Mutating a nanobody against an Aliiroseovarius HPt domain-containing protein

The target is an HPt domain-containing protein from Aliiroseovarius: MTEIANLTYFEDINLDRDQLRALYVRFGPVQADRNLNQSLEDLALWLARLQQAQKSGRHADLHKGVEDLKRIAQRLGMTTLARVARDVAEQCATQDSAALSATLARLSRVGERSLIAVWDLQDMSL

The starting nanobody, numbered sequentially like the target, is: EVQLLESGGGEVQPGGSLRLSCAASGFTLGDYIMSWYRQAPGKQREWVSTIFKSGVTFYAESVKGRFTISRDNAKNTLYLQMSSLRAEDTAVYYCAKLDRLRGGSIPGNFGFYWGQGTLVTVKP

Folding the sequences together gives this model.
């Protein structure tokens, strides 16, 4: 088992730990750690914006934001989050507002869990 | 040298409130992602809340709406305001700063800097 057991009752999220390890090998531990922390900060800001957009019902700028979030998720090996973000981006293109609202709620939950899973990750034994 | 000193724990009745403090030294608290964790007797450490450098906050589902993380950068202090306390909130509460490089140069076992903890007891 490669995940910490304290993630009970959460939707299964998948982290590509090999991709995370490769970042540290490629860039060295100091730079990779800085890049990871900055990416987590960026993700946290996007999740806060999504939460605000859900409360206000303003979805107009979500497509660009979701593409940015997808890129962050892909870079960090957050494979579940990247898949959900892709689904949201596709639904933005079809302009189905009811389906979009439900999928945004899923994106927010998966995003928050993915963020905390990487933040709380204390064993990246590979 | 990084040090984290928690205080403000104590005994409280159900429905009561407490404010925990974590005085940080050896680093500028506002430049880092900071968290609260707790550990009840016989249980694994449990994440409670995180505040990001931007000020964005996240909470464990079990404490949402009851707990508030905040910081005062001028005092270099992290806070956890707890309200509507329940018996299941009884735990030692720890302030945490993650340092992924503390345990080595290669990912494997990252460490947190932890304080000594402060005990919160909510009487049944």
């Amino acid at each position: 088992m490669t995940e910490i057991a304290n993630l009970t009752y959460f939707e299964d999220i998948n982290l590509d730990r090999d991709q995370l390890r490769a970042l540290y090998v490629r860039f060295g531990p100091v730079q990779a750690d800085r890049n990871l922390n900055q990416s987590l900060e960026d993700l946290a800001l996007w999740l806060a914006r999504l939460q605000q957009a859900q409360k206000s019902g303003r979805h107009a700028d979500l497509h660009k934001g979701v593409e940015d979030l997808k890129r962050i998720a892909q870079r960090l090996g957050m494979t579940t989050l990247a898949r959900v973000a892709r689904d949201v981006a596709e639904q933005c293109a079809t302009q189905d507002s009811a389906a979009l609202s439900a999928t945004l709620a899923r994106l927010s939950r998966v995003g928050e869990r993915s963020l905390i899973a990487v933040w709380d990750l204390q064993d990246m034994s590979l | 040298e990084v040090q984290l000193l928690e205080s403000g724990g104590g005994e409280v009745q159900p429905g009561g409130s407490l404010r925990l403090s974590c005085a940080a030294s050896g680093f500028t608290l506002g430049d880092y992602i900071m968290s609260w964790y707790r550990q009840a007797p016989g249980k694994q450490r449990e994440w409670v809340s995180t505040i990001f450098k931007s000020g964005v906050t996240f909470y464990a589902e079990s404490v949402k709406g009851r707990f508030t993380i905040s910081r005062d950068n001028a005092k270099n202090t992290l806070y956890l305001q707890m309200s509507s306390l329940r018996a299941e909130d009884t735990a030692v509460y720890y302030c945490a700063k993650l340092d992924r490089l503390r345990g080595g140069s290669i990912p494997g076992n990252f460490g947190f800097y932890w304080g000594q903890g402060t005990l919160v007891t909510v009487k049944p």

All structures and binding outcomes here are computed predictions, not measurements.

Problem. With binder phenylalanine 58 to asparagine, is binding tightened or loosened?

Solution. Greatly loosened, the prediction says. Phe58 lies against target Ala44, Leu47, Glu112 and Leu115, and without it the candidate cannot be placed reliably. A small amide probably cannot cover this mostly hydrophobic patch. The starting nanobody remains the working design.

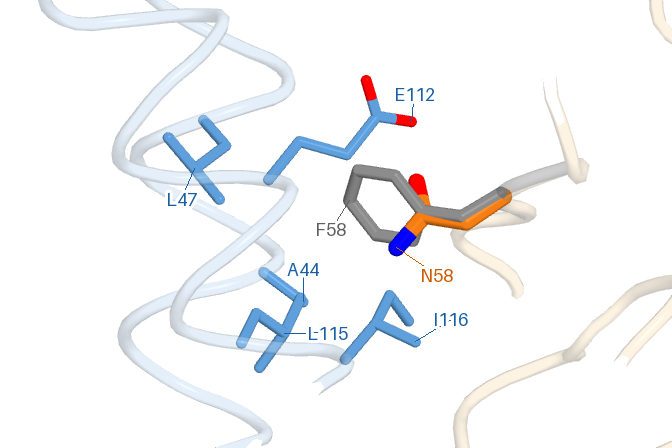
Phenylalanine 58 (gray) to asparagine (orange), overlaid on the earlier pose, with target residues including Leu47 and Leu115 in blue. Only one of the repeated predictions is pictured each time, with dashes for its possible hydrogen bonds; a bond that most other predictions lack is treated as absent in the text.

Problem. Would glycine 30 to serine plus threonine 50 to asparagine make the binder better?

Solution. Probably, yes, and both mutations are kept. Position 30 makes no lasting contact either way. Thr50 only grazes target Trp119, whereas Asn50 rests against it and hydrogen-bonds to it. The pose shifts, and binder Tyr37 and Phe112 also reach that tryptophan. These contacts may explain the gain, though neither mutation is tested alone.

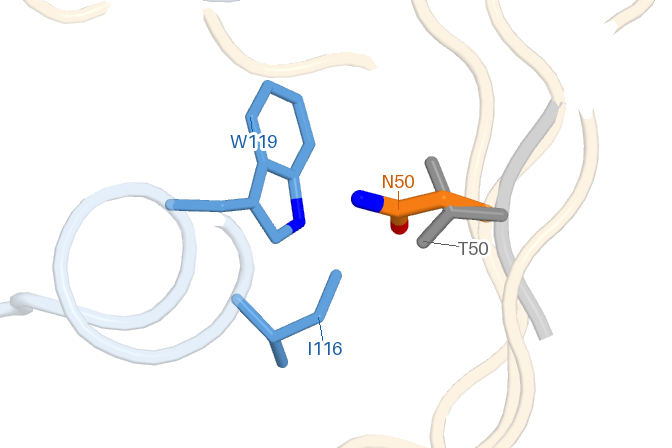
Threonine 50 to asparagine, with target Ile116 and Trp119.

Problem. Is phenylalanine 52 to asparagine predicted to improve on the working design?

Solution. No, it is a large step backward. Phe52 covers target Leu40, Glu41, Ala44 and Leu115, and the candidate has no dependable pose. This helical surface seems to need a large nonpolar partner.

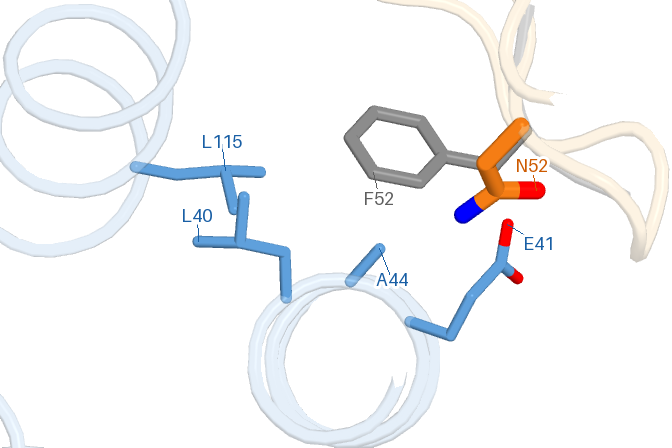
Phenylalanine 52 to asparagine, overlaid on the earlier pose, with target Leu40, Glu41, Ala44 and Leu115.

Problem. Is phenylalanine 112 to leucine in the binder expected to enhance or reduce affinity?

Solution. It is expected to reduce it sharply. Binder Phe112 leans on target Trp119, and with leucine no convincing complex forms. Leucine is also hydrophobic, so ring shape or reach may be what matters in this pose.

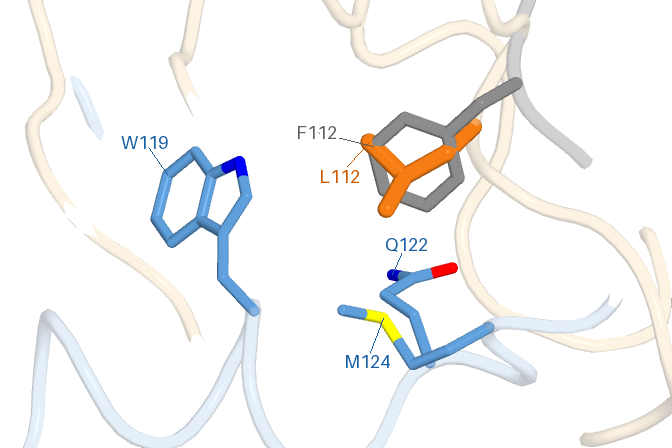
Phenylalanine 112 to leucine, with target Trp119, Gln122 and Met124.

Problem. Does phenylalanine 52 to lysine sacrifice binding strength?

Solution. Yes, much predicted strength is lost. The ring's contacts again give way to an uncertain placement. Lysine could in principle pair with target Glu41, but its charge probably sits badly beside target Leu40 and Leu115.

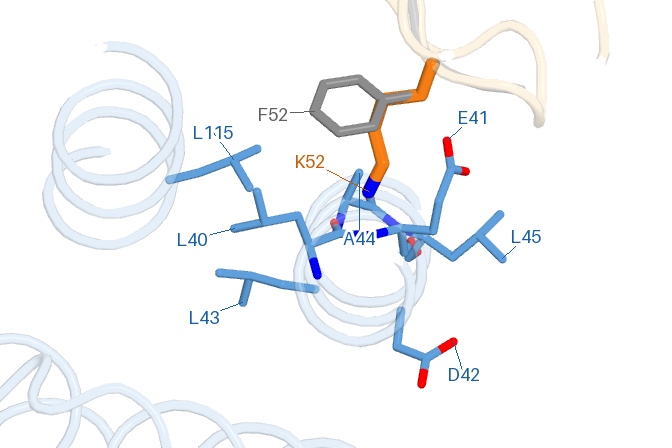
Phenylalanine 52 to lysine, overlaid on the earlier pose, with target Leu40, Glu41 and Leu115.

Problem. Evaluate tyrosine 59 to arginine plus leucine 98 to phenylalanine: better binder, worse binder, or equivalent?

Solution. Worse, as modelled. Phe98 keeps leucine's contact with target Trp119 and adds target Asp33 and Asn37, while Arg59 loses a faint touch on target Glu112. Binder Asn50 loses its hydrogen bond and binder Lys64 its salt bridge to that glutamate, which may outweigh the additions.

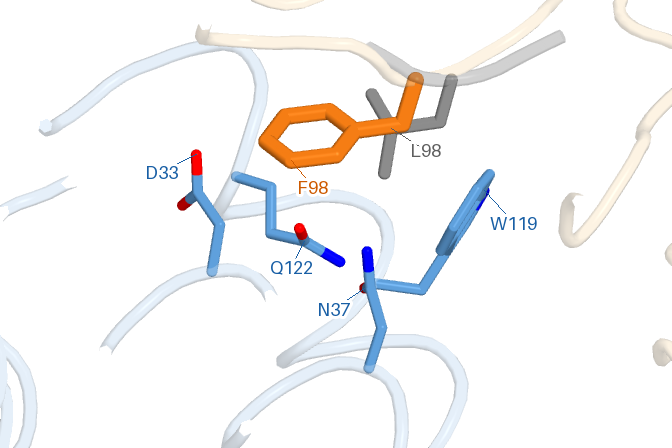
Leucine 98 to phenylalanine, with target Asp33, Asn37 and Trp119.

Problem. With leucine 98 to arginine, is binding tightened or loosened?

Solution. Tightened, by prediction, and the mutation joins the working design. Arg98 still lies along target Trp119 and now hydrogen-bonds to its backbone. The pose shifts, and binder Ser54 gains a hydrogen bond to target Glu41, although binder Tyr37 loses its bond to the tryptophan and binder Arg100 its salt bridge to target Asp33. Arginine's long stem plausibly stands in for leucine while its tip adds a polar anchor.

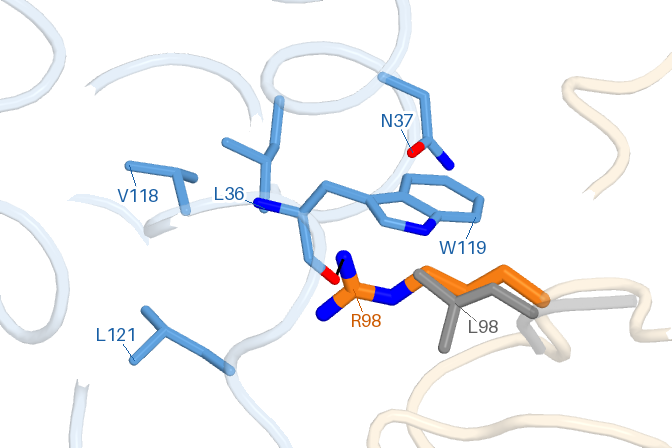
Leucine 98 to arginine, with target Val118, Trp119 and Leu121.

Problem. Would serine 35 to isoleucine plus arginine 98 to asparagine make the binder better?

Solution. Probably not; it looks far worse. Both new side chains touch target Trp119, but neither keeps its predecessor's hydrogen bond. In the shifted pose, binder Asn50 and Tyr37 also lose bonds to target Trp119 and Asp120, respectively. Contact alone seems a poor substitute for this network.

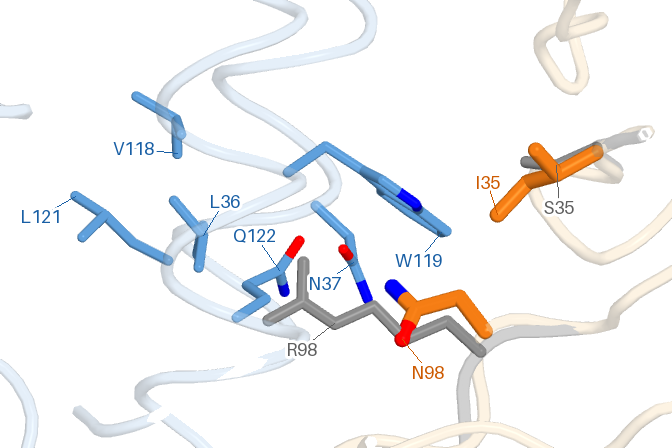
Serine 35 to isoleucine and arginine 98 to asparagine, with target Trp119 and Leu121.

Problem. Is phenylalanine 52 to lysine plus valine 56 to histidine predicted to be an improvement?

Solution. No, it is a major setback. Val56 normally meets target Ala44 and Ala48, next to the patch under binder Phe52, but this candidate finds no trustworthy pose. Lys52 is very damaging alone, so histidine's effect is unknown.

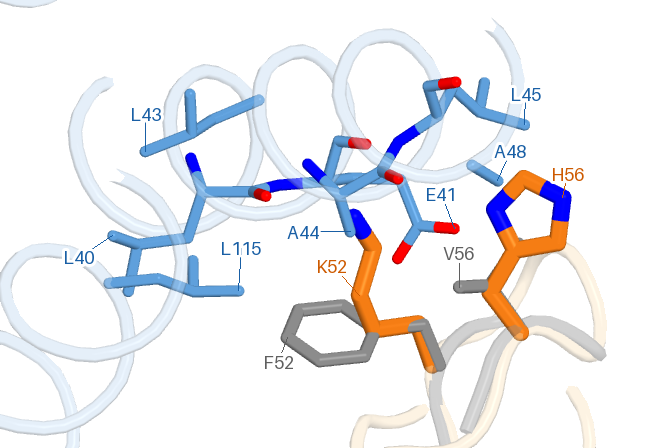
Phenylalanine 52 to lysine and valine 56 to histidine, overlaid on the earlier pose, with target Leu40, Ala44 and Ala48.

Problem. Is phenylalanine 110 to valine expected to enhance or reduce affinity?

Solution. It is expected to do neither, and is not kept. Phe110 rests on target Gln122 and Asp123, while valine merely brushes the aspartate. These contacts apparently contribute little.

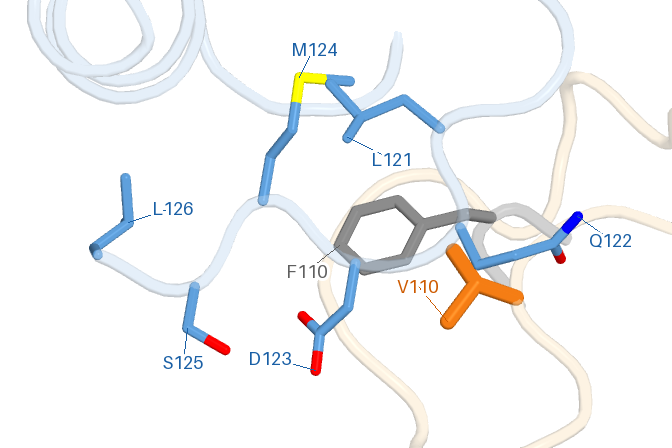
Phenylalanine 110 to valine, with target Gln122, Asp123 and Met124.

Problem. Does serine 35 to valine plus arginine 100 to tryptophan sacrifice binding strength?

Solution. Yes, the computed loss is large. Arg100 only skims the target at this stage, whereas Trp100 contacts target Asp33, Leu36, Leu40 and Trp119 and hydrogen-bonds to target Asn37. However, the pose shifts, and binder positions 35 and 50 both stop hydrogen-bonding to target Trp119. The added surface seemingly cannot compensate, though either mutation could be responsible.

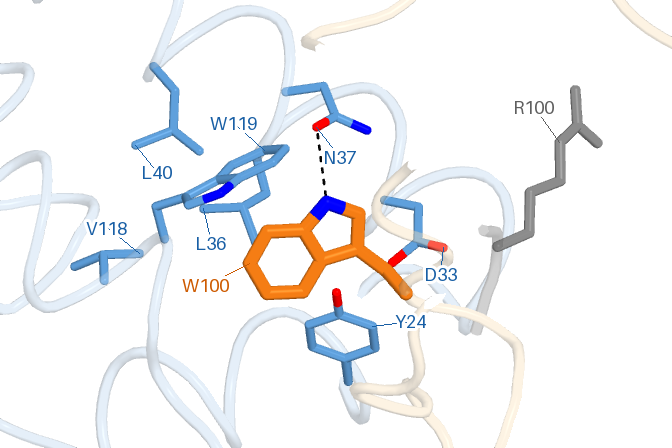
Arginine 100 to tryptophan, with target Asp33, Leu36, Asn37 and Trp119.

Problem. Evaluate phenylalanine 52 to methionine plus phenylalanine 58 to tyrosine: better binder, worse binder, or equivalent?

Solution. Far worse, in the prediction. Both replacements reach target Trp119, but Met52 gives up target Leu115, Tyr58 gives up target Leu47, and binder Val56 leaves target Ala48. Even conservative substitutions, made together, appear to spoil the fit.

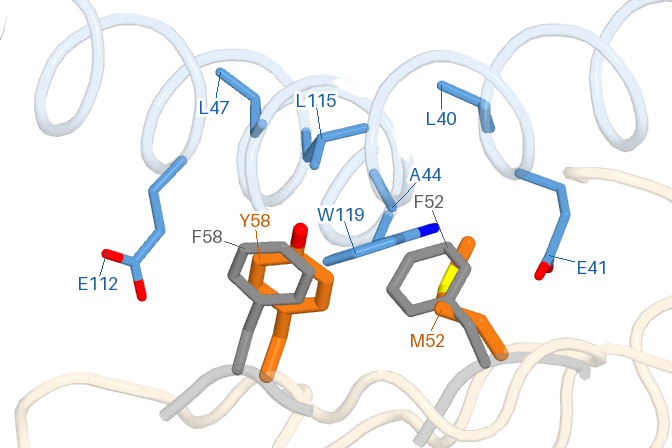
Phenylalanine 52 to methionine and phenylalanine 58 to tyrosine, with target Ala44, Leu47 and Leu115.

Problem. With glycine 103 to leucine, is binding tightened or loosened?

Solution. Seemingly neither, as modelled, so glycine stays. Gly103 has no stable contact, while leucine reaches target Tyr24, Pro29 and Leu126. The extra contacts bring no evident benefit.

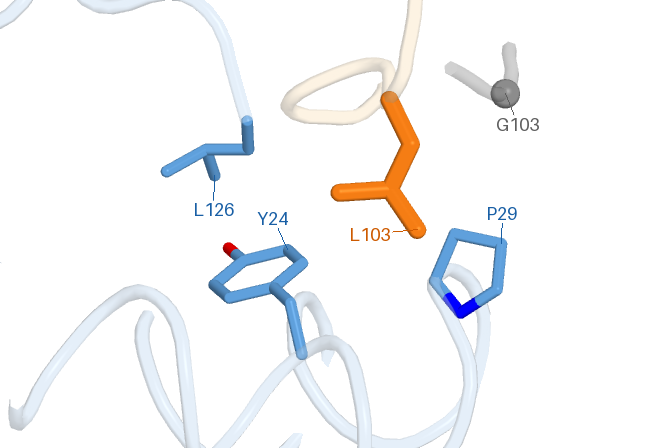
Glycine 103 to leucine, with target Tyr24, Pro29 and Leu126.

Problem. Would glycine 104 to aspartate make the binder better?

Solution. Probably, yes, and it is carried forward. Neither residue holds a contact with the target, so the effect looks indirect. The pose shifts, and binder Arg100 regains target Leu36 and its salt bridge to target Asp33. Against that, binder Asp99 approaches the same negative charge and binder Phe112 leaves target Trp119. Replacing a flexible glycine may reshape the CDR3 loop, but the contacts do not settle the reason.

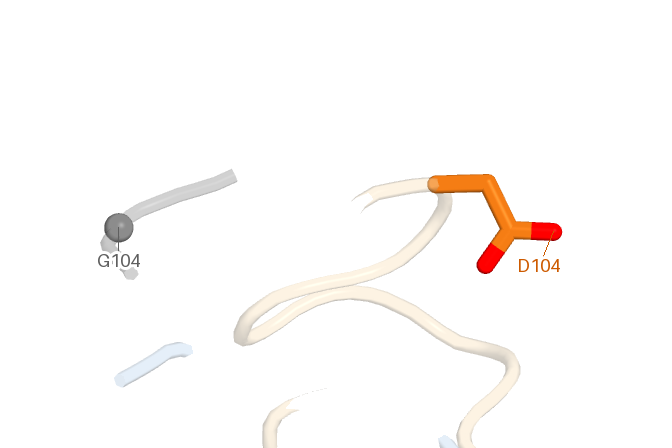
Glycine 104 to aspartate, with the old binder overlaid on the new pose and no target residue near enough to draw.

Problem. Is arginine 98 to leucine plus leucine 101 to phenylalanine predicted to improve on the working design?

Solution. No, it is a step backward. Arg98 hydrogen-bonds to the backbone of target Trp119 and Leu121, whereas Leu98, in a shifted pose, only contacts target Gln122. Phe101 loses leucine's hold on target Pro29, Val30 and Asp33. Either loss could explain the decline.

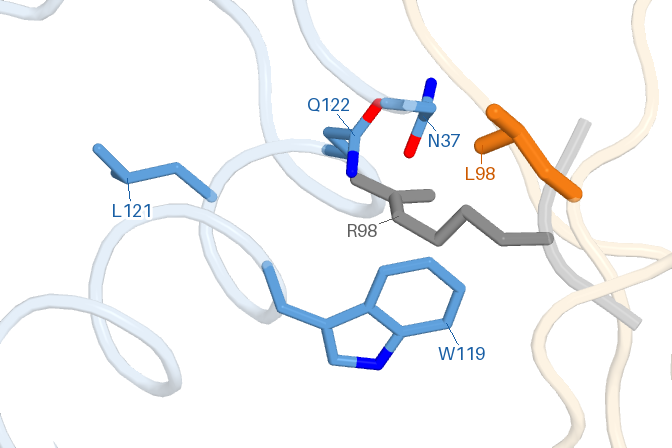
Arginine 98 to leucine, with target Trp119, Leu121 and Gln122.

Problem. Is lysine 53 to histidine expected to enhance or reduce affinity?

Solution. It is expected to reduce it. His53 keeps the backbone hydrogen bond to target Glu41 but no longer lies against that residue. A long, positive lysine probably suits the glutamate better than a mostly neutral ring.

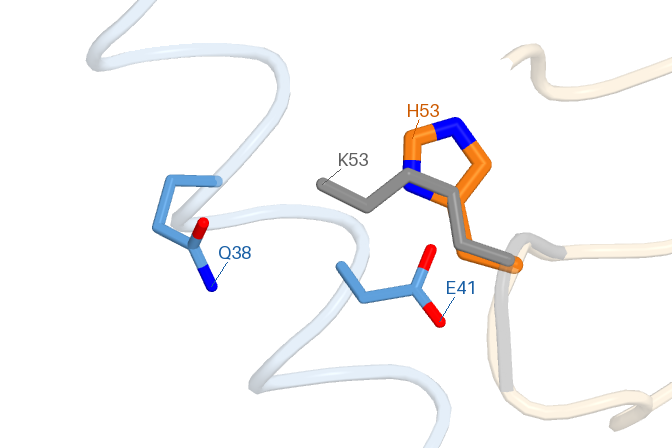
Lysine 53 to histidine, with target Gln38 and Glu41.

Problem. Does isoleucine 33 to tyrosine plus arginine 100 to valine sacrifice binding strength?

Solution. Yes, predicted strength falls steeply. Binder Tyr33 retains isoleucine's contact with target Trp119 and adds hydrogen bonds to the backbone of target Asn37 and Glu41. Val100 touches target Asn37 but lacks arginine's hydrogen bond there and its salt bridge to target Asp33. Binder Asn50 loses its hydrogen bond too. These polar losses may dominate, though the two mutations cannot be separated.

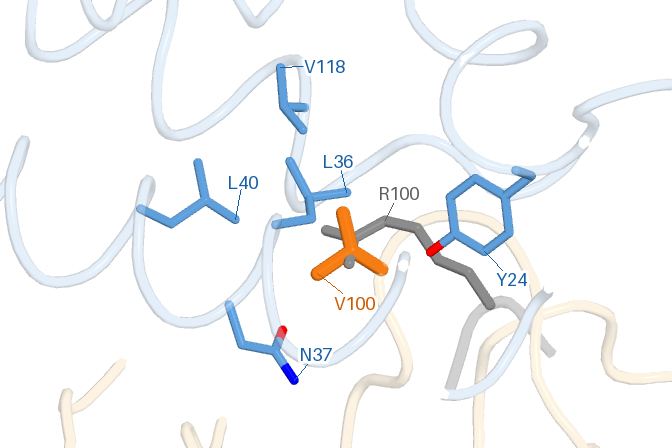
Arginine 100 to valine, with the old binder overlaid on the new pose, near target Leu36, Asn37 and Leu40.

The best design overall carries glycine 30 to serine, threonine 50 to asparagine, leucine 98 to arginine and glycine 104 to aspartate. It has a confidently modelled interface and is predicted to be far better than the start.

Its sequence is: EVQLLESGGGEVQPGGSLRLSCAASGFTLSDYIMSWYRQAPGKQREWVSNIFKSGVTFYAESVKGRFTISRDNAKNTLYLQMSSLRAEDTAVYYCAKRDRLRGDSIPGNFGFYWGQGTLVTVKP

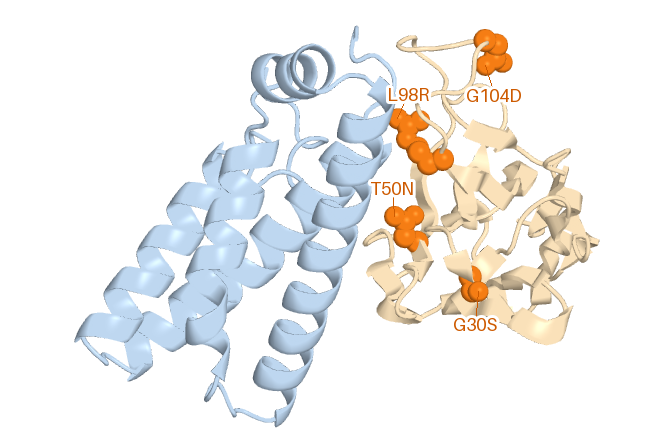
The final complex, with the target pale blue, the binder pale orange and the side chains that differ from the start as orange spheres.

The predictions favor phenylalanines at binder positions 52 and 58, covering the hydrophobic helical surface of target Leu40, Ala44, Leu47 and Leu115. Around target Trp119 and Asp120 they favor hydrogen bonding from binder Ser35, Tyr37, Asn50 and Arg98. Long, positive side chains at binder positions 53 and 100 appear to suit target Glu41 and Asp33. Binder Asp104 seems to help indirectly, while positions 103 and 110 tolerate the changes tried.

The predictions disfavor polar or charged replacements for the two central phenylalanines, and extra bulk that comes at the cost of hydrogen bonds. Every candidate that loses the bond between binder Asn50 and target Trp119 fares worse, whatever contacts it adds.